# Mutational analysis of a minibinder against a CdiI immunity protein

## The starting design

The starting design is a 66-residue minibinder that lays two helices against a CdiI immunity protein domain-containing protein from Bacillaceae. The target sequence may represent a single domain of that protein.

Starting design: VRLRLTKRERRRVRKMALWAAFLVRFLERVRRGEEISPTTVEFARFAAEYVERMLRKLIEKAERQQ

Target: MLSSNKLEEPVFQFLAGTFHQDIDSPEEALQELLTEESKEYLEFAIIFLTDFIESEYSDIEKNEYIQSCADGVYFPATGLEPLQWLYQVIEQIKDAVKTK

This is the structural model for those sequences.
Amino acid sequence: MLSSNKLEEPVFQFLAGTFHQDIDSPEEALQELLTEESKEYLEFAIIFLTDFIESEYSDIEKNEYIQSCADGVYFPATGLEPLQWLYQVIEQIKDAVKTK
Amino acid sequence: VRLRLTKRERRRVRKMALWAAFLVRFLERVRRGEEISPTTVEFARFAAEYVERMLRKLIEKAERQQ
């Protein structure tokens, strides 16, 4: 079972802070993050998010953790599993970093 | 004086509050001598910078409304 004590705090803070219950949409929340945060932070986020994606936890554990953190995202409406969705988030961050 | 916040500004305040709460817990862990990963320490630096930057923007907005 994944817990905040065993996972790096940055993944929780990134997901919960960006995709909280008060967002208009996950897409708008992500664009706001990409606009407001520095290139340096976004590069750091790529690292810690990728480390989580590649960690030893099962896909089921990763999916459950992402869903529990990103409270403002209704994943059935995305058409994606939480892990697949996070892969796409990381790619969008990478693309944005190239233009900063 | 009452500070009128846009929807985007309210979201910034929410994020600021969440990261400030993280910073309080982080500092308590440091005070207790807990082993904290370098990644968590680096995140704390970015969280502190965000909180300071967003507070400065709010102060500037409040001063413009005076």

All structures and binding effects described here are computed, not measured. Target residues are always labelled as such, and all others belong to the binder.

Helix 1 presents a basic stretch (K7, R8, R11, R12, R14 and K15) to an acidic surface formed by target D22, D24, E32, E36 and E37. Further along, W19 rests on target Y41, F22 lies against target E9 and Q13, and R25 pairs with target E9. Helix 2 sets F43 and F46 against an aromatic patch around target Y41 and F44. Each variant is built on the best design so far, called the template.

## W19Q + E42R

W19 packs against target Y41, while E42 lies on target F44, close to the like charge of target E40. Compared with the template, the binder carrying W19Q + E42R shows a predicted gain in affinity, and it becomes the new template.

Q19 and L18 now form backbone hydrogen bonds to target Q13, R11 reaches target I23, and K15 meets target G17. R42 stays on target F44. Relief of charge repulsion and a closer seating of helix 1 are both plausible causes, but neither mutation is tested alone.

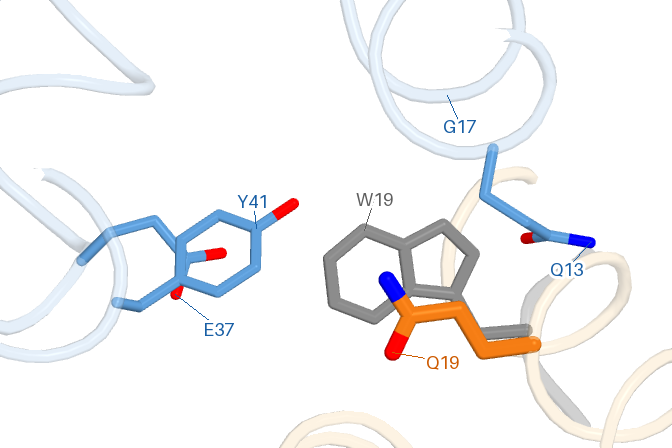
W19Q, with the old side chain in gray, the new one in orange, and target Q13, G17, E37 and Y41 in blue. Here and below, any dashes link polar atoms that lie close in one sampled model; some don't hold up in repeat predictions, and the text doesn't count them.

## T40Q

T40, in helix 2, has no stable contact with the target. In the T40Q mutant, predicted binding is enhanced, and the mutation is carried forward.

Q40 hydrogen-bonds to the backbone of target E8, although R11 loses its packing against target I23, as does L18 against target F12. The longer glutamine probably spans a gap that threonine cannot.

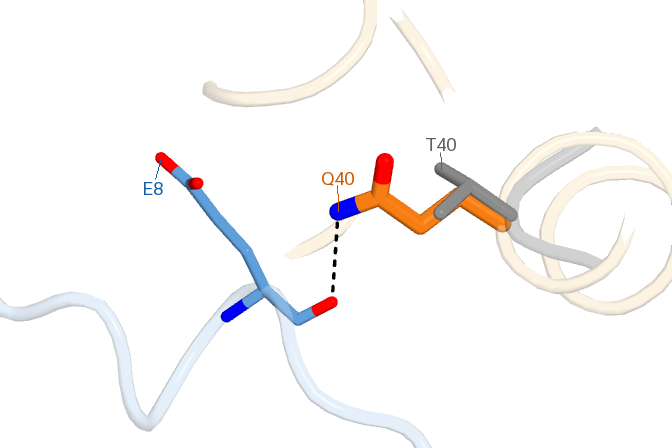
T40Q beside target E8.

## L18N + F46S

L18 rests on target A16 and makes a backbone hydrogen bond to target Q13, while F46 covers target E40, Y41 and F44. The prediction flags L18N + F46S for a large loss of affinity, so the template is kept.

The binder can no longer be placed with confidence, and new contacts cannot be assigned. Replacing a hydrophobic side chain with a polar one on each helix likely removes important packing, though the share of each mutation is unknown.

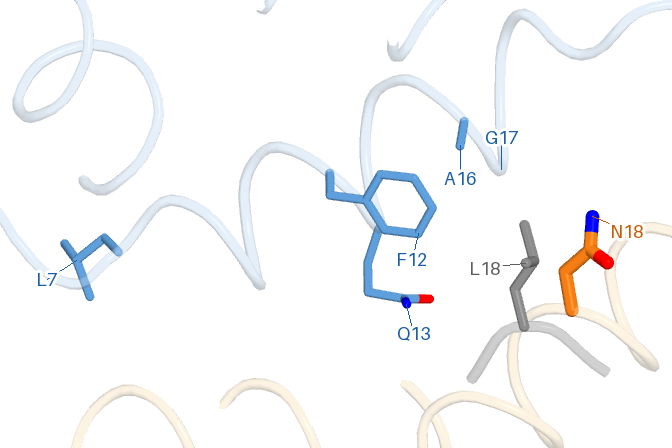
L18N among target F12, Q13, A16 and G17.

## L18S + F43I

L18 sits against target Q13 and A16, and F43 nestles among target P10, Q13, Y41, F44 and F48. As a result of L18S + F43I, much of the predicted affinity is lost, and neither mutation is retained.

Again no reliable bound arrangement emerges. Serine offers little nonpolar surface, and β-branched isoleucine may fit poorly where a flat ring lay among aromatic residues. Either change could dominate.

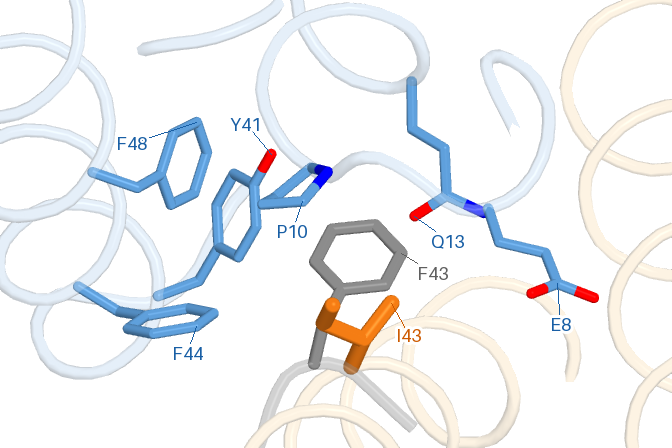
F43I surrounded by target P10, Q13, Y41, F44 and F48.

## R12Y + R25H

In helix 1, R12 forms a salt bridge with target E36. R25, as it sits in the current template, lies along target S4, L7 and E8 and pairs with the last of these. Predicted affinity after R12Y + R25H is essentially unchanged, and the template stands.

Y12 packs against target E36 and hydrogen-bonds to it. H25 hydrogen-bonds to target N5 while staying on target L7 and E8. The new contacts may offset the lost salt bridges, or those bridges may contribute little.

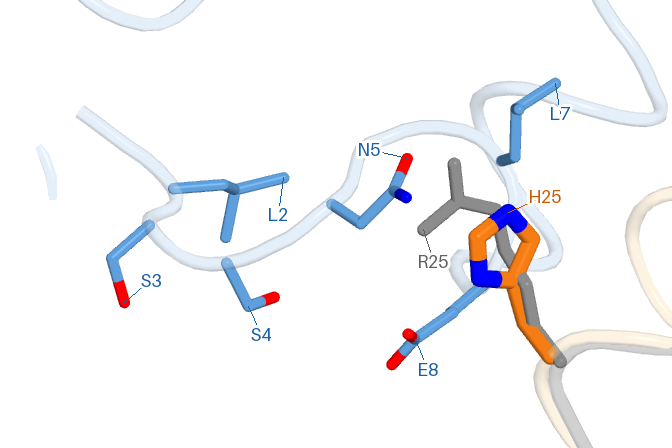
R25H near target S4, N5, L7 and E8.

## R8E + R25Y

R8, early in helix 1, pairs with target E32 and E36, and R25 contacts target S4, L7 and E8. Relative to the template, the binder carrying R8E + R25Y shows little change in computed affinity and is not adopted.

The binder's E8 only grazes target E32, while Y25 lies across target N5, L7 and E8. Elsewhere, L18 gains contact with target F12 and T39 with target P10. Tolerance of a charge reversal suggests that R8 is dispensable, unless the added packing masks its loss.

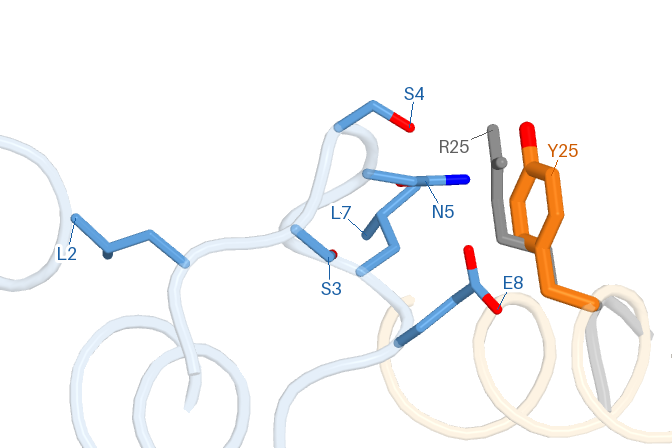
R25Y alongside target S4, N5, L7 and E8.

## R14F + R25L

R14, in helix 1, leans on target H20 and forms a salt bridge with target D22. R25 still has its packing and its salt bridge with target E8. In the R14F + R25L mutant, modelled binding is enhanced, and this variant becomes the template.

F14 keeps the contact with target H20, and L25 packs against target N5, L7 and E8. Both salt bridges are gone, which suggests that nonpolar packing serves at least one of these sites better than charge. Which mutation is responsible remains open.

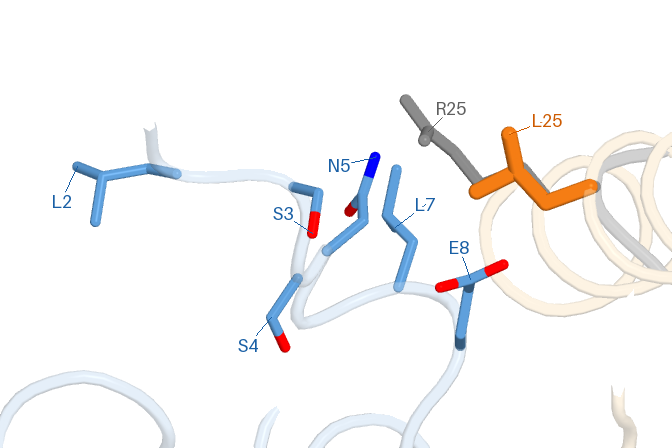
R25L with target S4, N5, L7 and E8.

## V1M + M16A + E28R

V1 lies in the N-terminal loop, and M16 and E28 lie in helix 1. None touches the target consistently. The prediction flags V1M + M16A + E28R for a gain in affinity, and all three mutations are carried forward.

The new residues also lack stable target contacts, so contacts do not explain the result. Alanine may favor the helix, and E28R makes the binder more positive opposite an acidic target, but both ideas are conjecture.

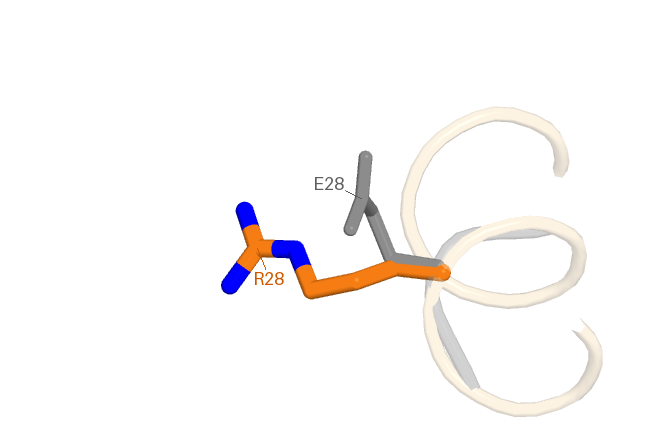
E28R, with no target residue close enough to be drawn.

## P38E + Y50F + M54N

Of these helix 2 residues, Y50 brushes target E37, while P38 and M54 have no lasting target contact. As a result of P38E + Y50F + M54N, predicted affinity is neither clearly gained nor lost, and the template remains.

F50 brushes the same glutamate, and E38 and N54 stay out of the interface. The salt bridge from R8 to target E32 disappears, as does the packing of R11 against target I23, which the template had regained. The tyrosine hydroxyl appears to matter little.

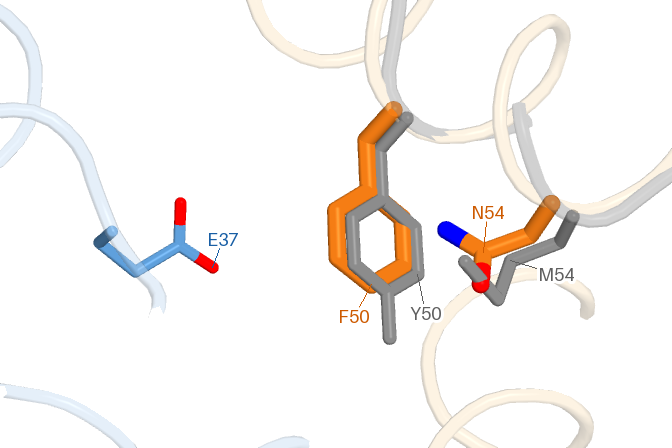
Y50F and M54N, shown with target E37.

## L18V

L18 packs against target A16 and makes a backbone hydrogen bond to target Q13. Predicted affinity after L18V is reduced, so leucine stays.

V18 preserves the hydrogen bond but loses target A16, and R11 slips off target I23. Valine is probably too short to fill the site, and it is also less favorable in a helix. This single mutation shows that leucine contributes in the model, consistent with the larger losses in the double mutants containing L18N or L18S.

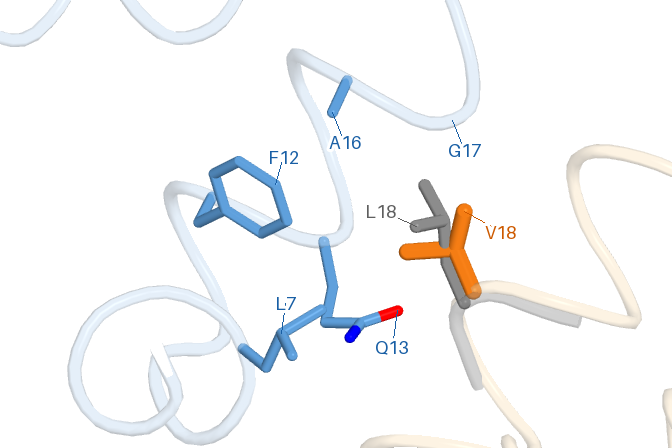
L18V among target F12, Q13, A16 and G17.

## A21Q + E52A + K57R

A21, in helix 1, touches target L7, whereas E52 and K57, in helix 2, have no stable target partner. Compared with the template, the binder carrying A21Q + E52A + K57R shows about the same predicted affinity and is set aside.

Q21 still touches target L7, A52 and R57 remain unengaged, and R45 gains a salt bridge with target E40. Position 21 seems to have room for a longer side chain, and the extra ion pair brings no evident net benefit.

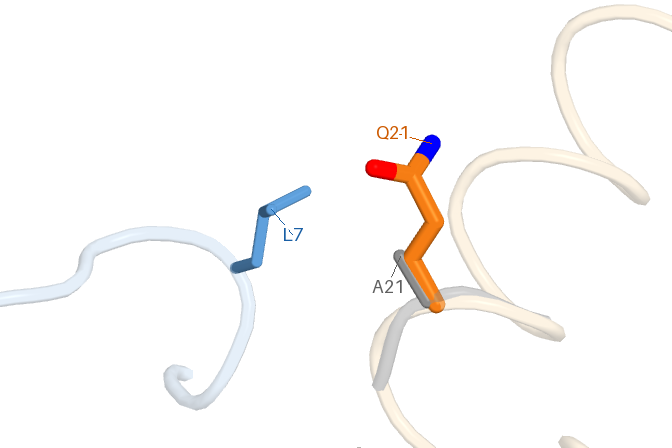
A21Q next to target L7.

## R8K + R12A + F22I

R8 and R12 pair with target E32 and E36, respectively, and F22, also in helix 1, lies against target E8 and Q13. In the R8K + R12A + F22I mutant, predicted binding is sharply diminished, and the template is retained.

K8 keeps the salt bridge, A12 loses contact, and I22 reaches only target Q13. Q19 loses its backbone hydrogen bond to target Q13, A21 leaves target L7, and F43 trades target Y41 for target E8. Since other variants tolerate changes at positions 8 and 12, loss of the F22 ring is the likeliest cause, although it is not isolated.

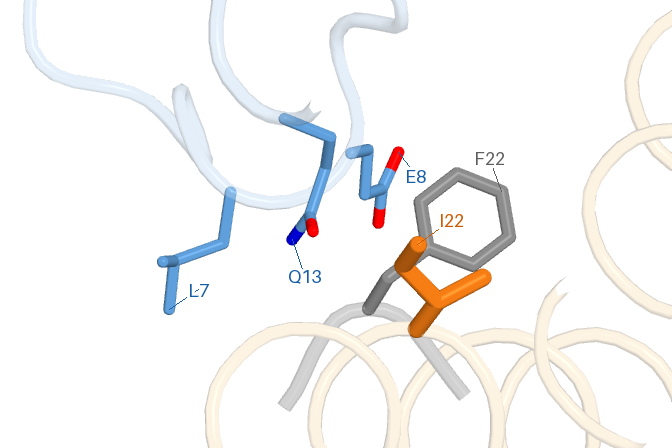
F22I facing target L7, E8 and Q13.

## A21Q + R56A

A21 contacts target L7, and R56, in helix 2, makes no persistent target contact. The prediction flags A21Q + R56A as roughly neutral for affinity, so neither mutation is kept.

Q21 again rests on target L7, and A56 stays outside the interface. The glutamine amide apparently finds no partner that would give it an advantage over alanine.

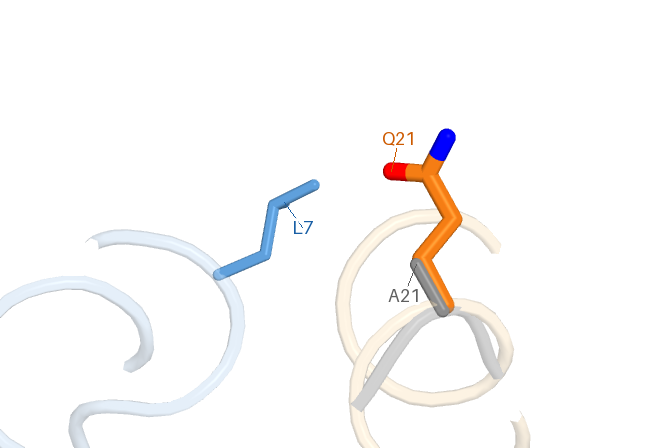
A21Q and target L7.

## R12G + K57R

R12 forms a salt bridge with target E36, while K57 lies outside the interface. As a result of R12G + K57R, computed affinity is neither appreciably gained nor lost, and the template is unchanged.

Neither G12 nor R57 holds a target contact. Removing the side chain at position 12 costs little here, which supports a minor role for its salt bridge.

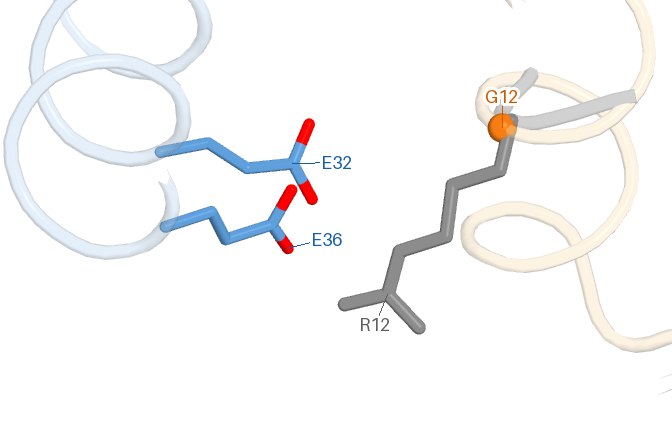
R12G with target E32 and E36.

## K57R

K57, late in helix 2, has no regular contact with the target. Predicted affinity after K57R alone is about the same, and lysine is retained.

R57 is likewise unengaged, as expected for a substitution that preserves charge away from the binding surface.

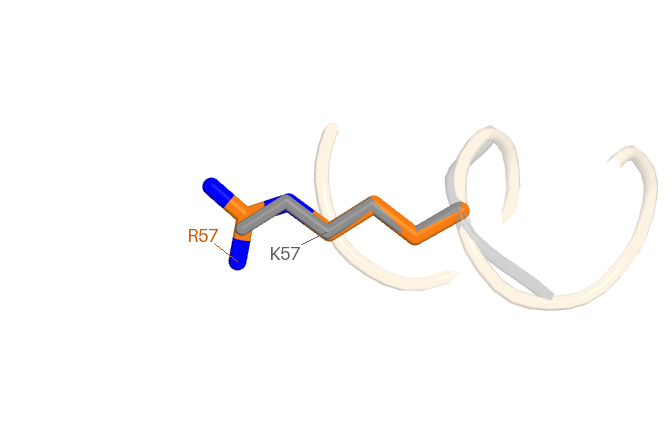
K57R, with no target residue near enough to show.

## R2K + K57R

Neither R2, in the N-terminal loop, nor K57 engages the target. Relative to the template, the binder carrying R2K + K57R shows no real change in predicted affinity and is not carried forward.

K2 and R57 add no stable contacts, and net charge is preserved, which probably accounts for the neutral result.

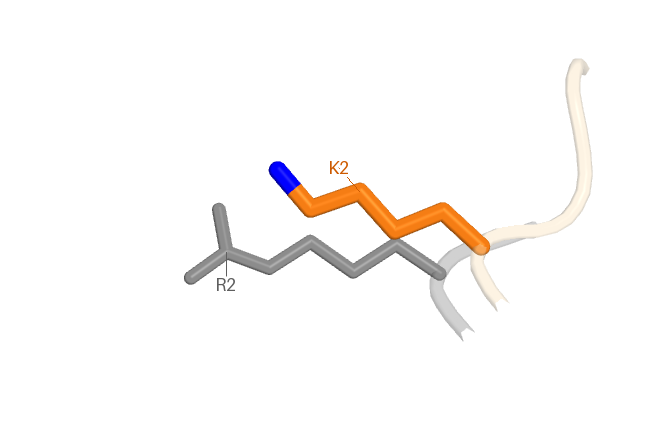
R2K, with no target residue within drawing range.

## R2K + K15R

R2 has no stable target contact, whereas K15, in helix 1, lies over target G17 and pairs with target E37. In the R2K + K15R mutant, modelled binding is preserved, and the template stays.

K2 remains outside the interface, and R15 reproduces the contacts of lysine. Both basic residues offer an aliphatic stem and a charged tip, which may be all this site uses.

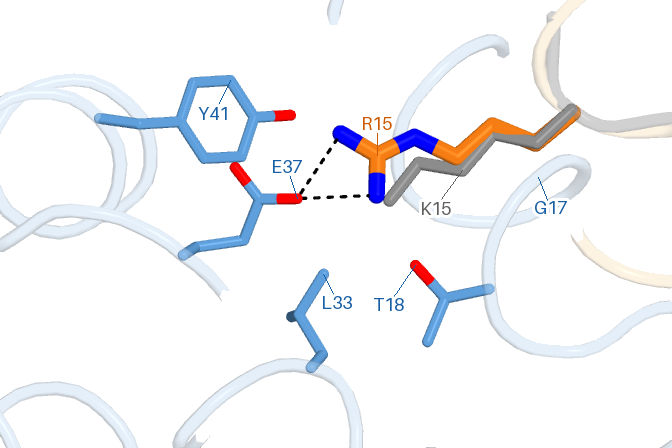
K15R near target G17, T18, L33, E37 and Y41.

## K15R

Here K15, with its contacts to target G17 and E37, is mutated alone. The prediction flags K15R as making little difference to affinity, and the mutation is not adopted.

R15 again keeps the packing and the salt bridge, while F43 loses contact with target Y41 at no apparent cost. Lysine and arginine seem interchangeable at this position.

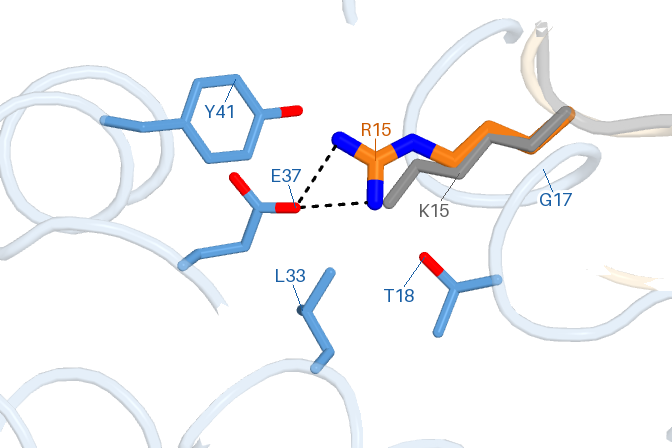
K15R with target G17, E37 and neighboring target residues.

## The final design

The best design combines W19Q + E42R, T40Q, R14F + R25L and V1M + M16A + E28R. Its predicted binding is far better than that of the starting design, and its interface is modelled with confidence.

Final design: MRLRLTKRERRRVFKAALQAAFLVLFLRRVRRGEEISPTQVRFARFAAEYVERMLRKLIEKAERQQ

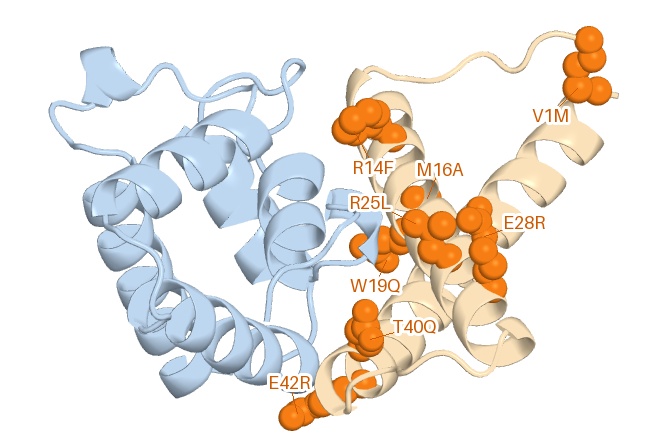
The final complex, with the target in pale blue, the binder in pale orange, and side chains that differ from the start as orange spheres.

## What the target favors in a binder

The predictions favor a hydrophobic center shared between both helices. Leucine at position 18, against target A16, has the most direct support. Variants with several mutations also point to aromatic rings at position 22, against target E8 and Q13, and at positions 43 and 46, on the patch around target Y41 and F44.

Around this center, the predictions favor Q19 together with R42, and nonpolar F14 together with L25. Glutamine is preferred to threonine at position 40, although its hydrogen bond is not among the final contacts, where R29 pairs with target E8. K7, R8, R11, R12 and K15 complement the acidic surface, but positions 8 and 12 tolerate loss of their positive charge, and position 15 accepts either lysine or arginine.

The models argue against shorter or polar residues at position 18 and, less directly, against removing the rings at positions 22, 43 and 46 or placing an acidic residue beside target E40. Exchanging lysine and arginine outside the interface offers no predicted gain.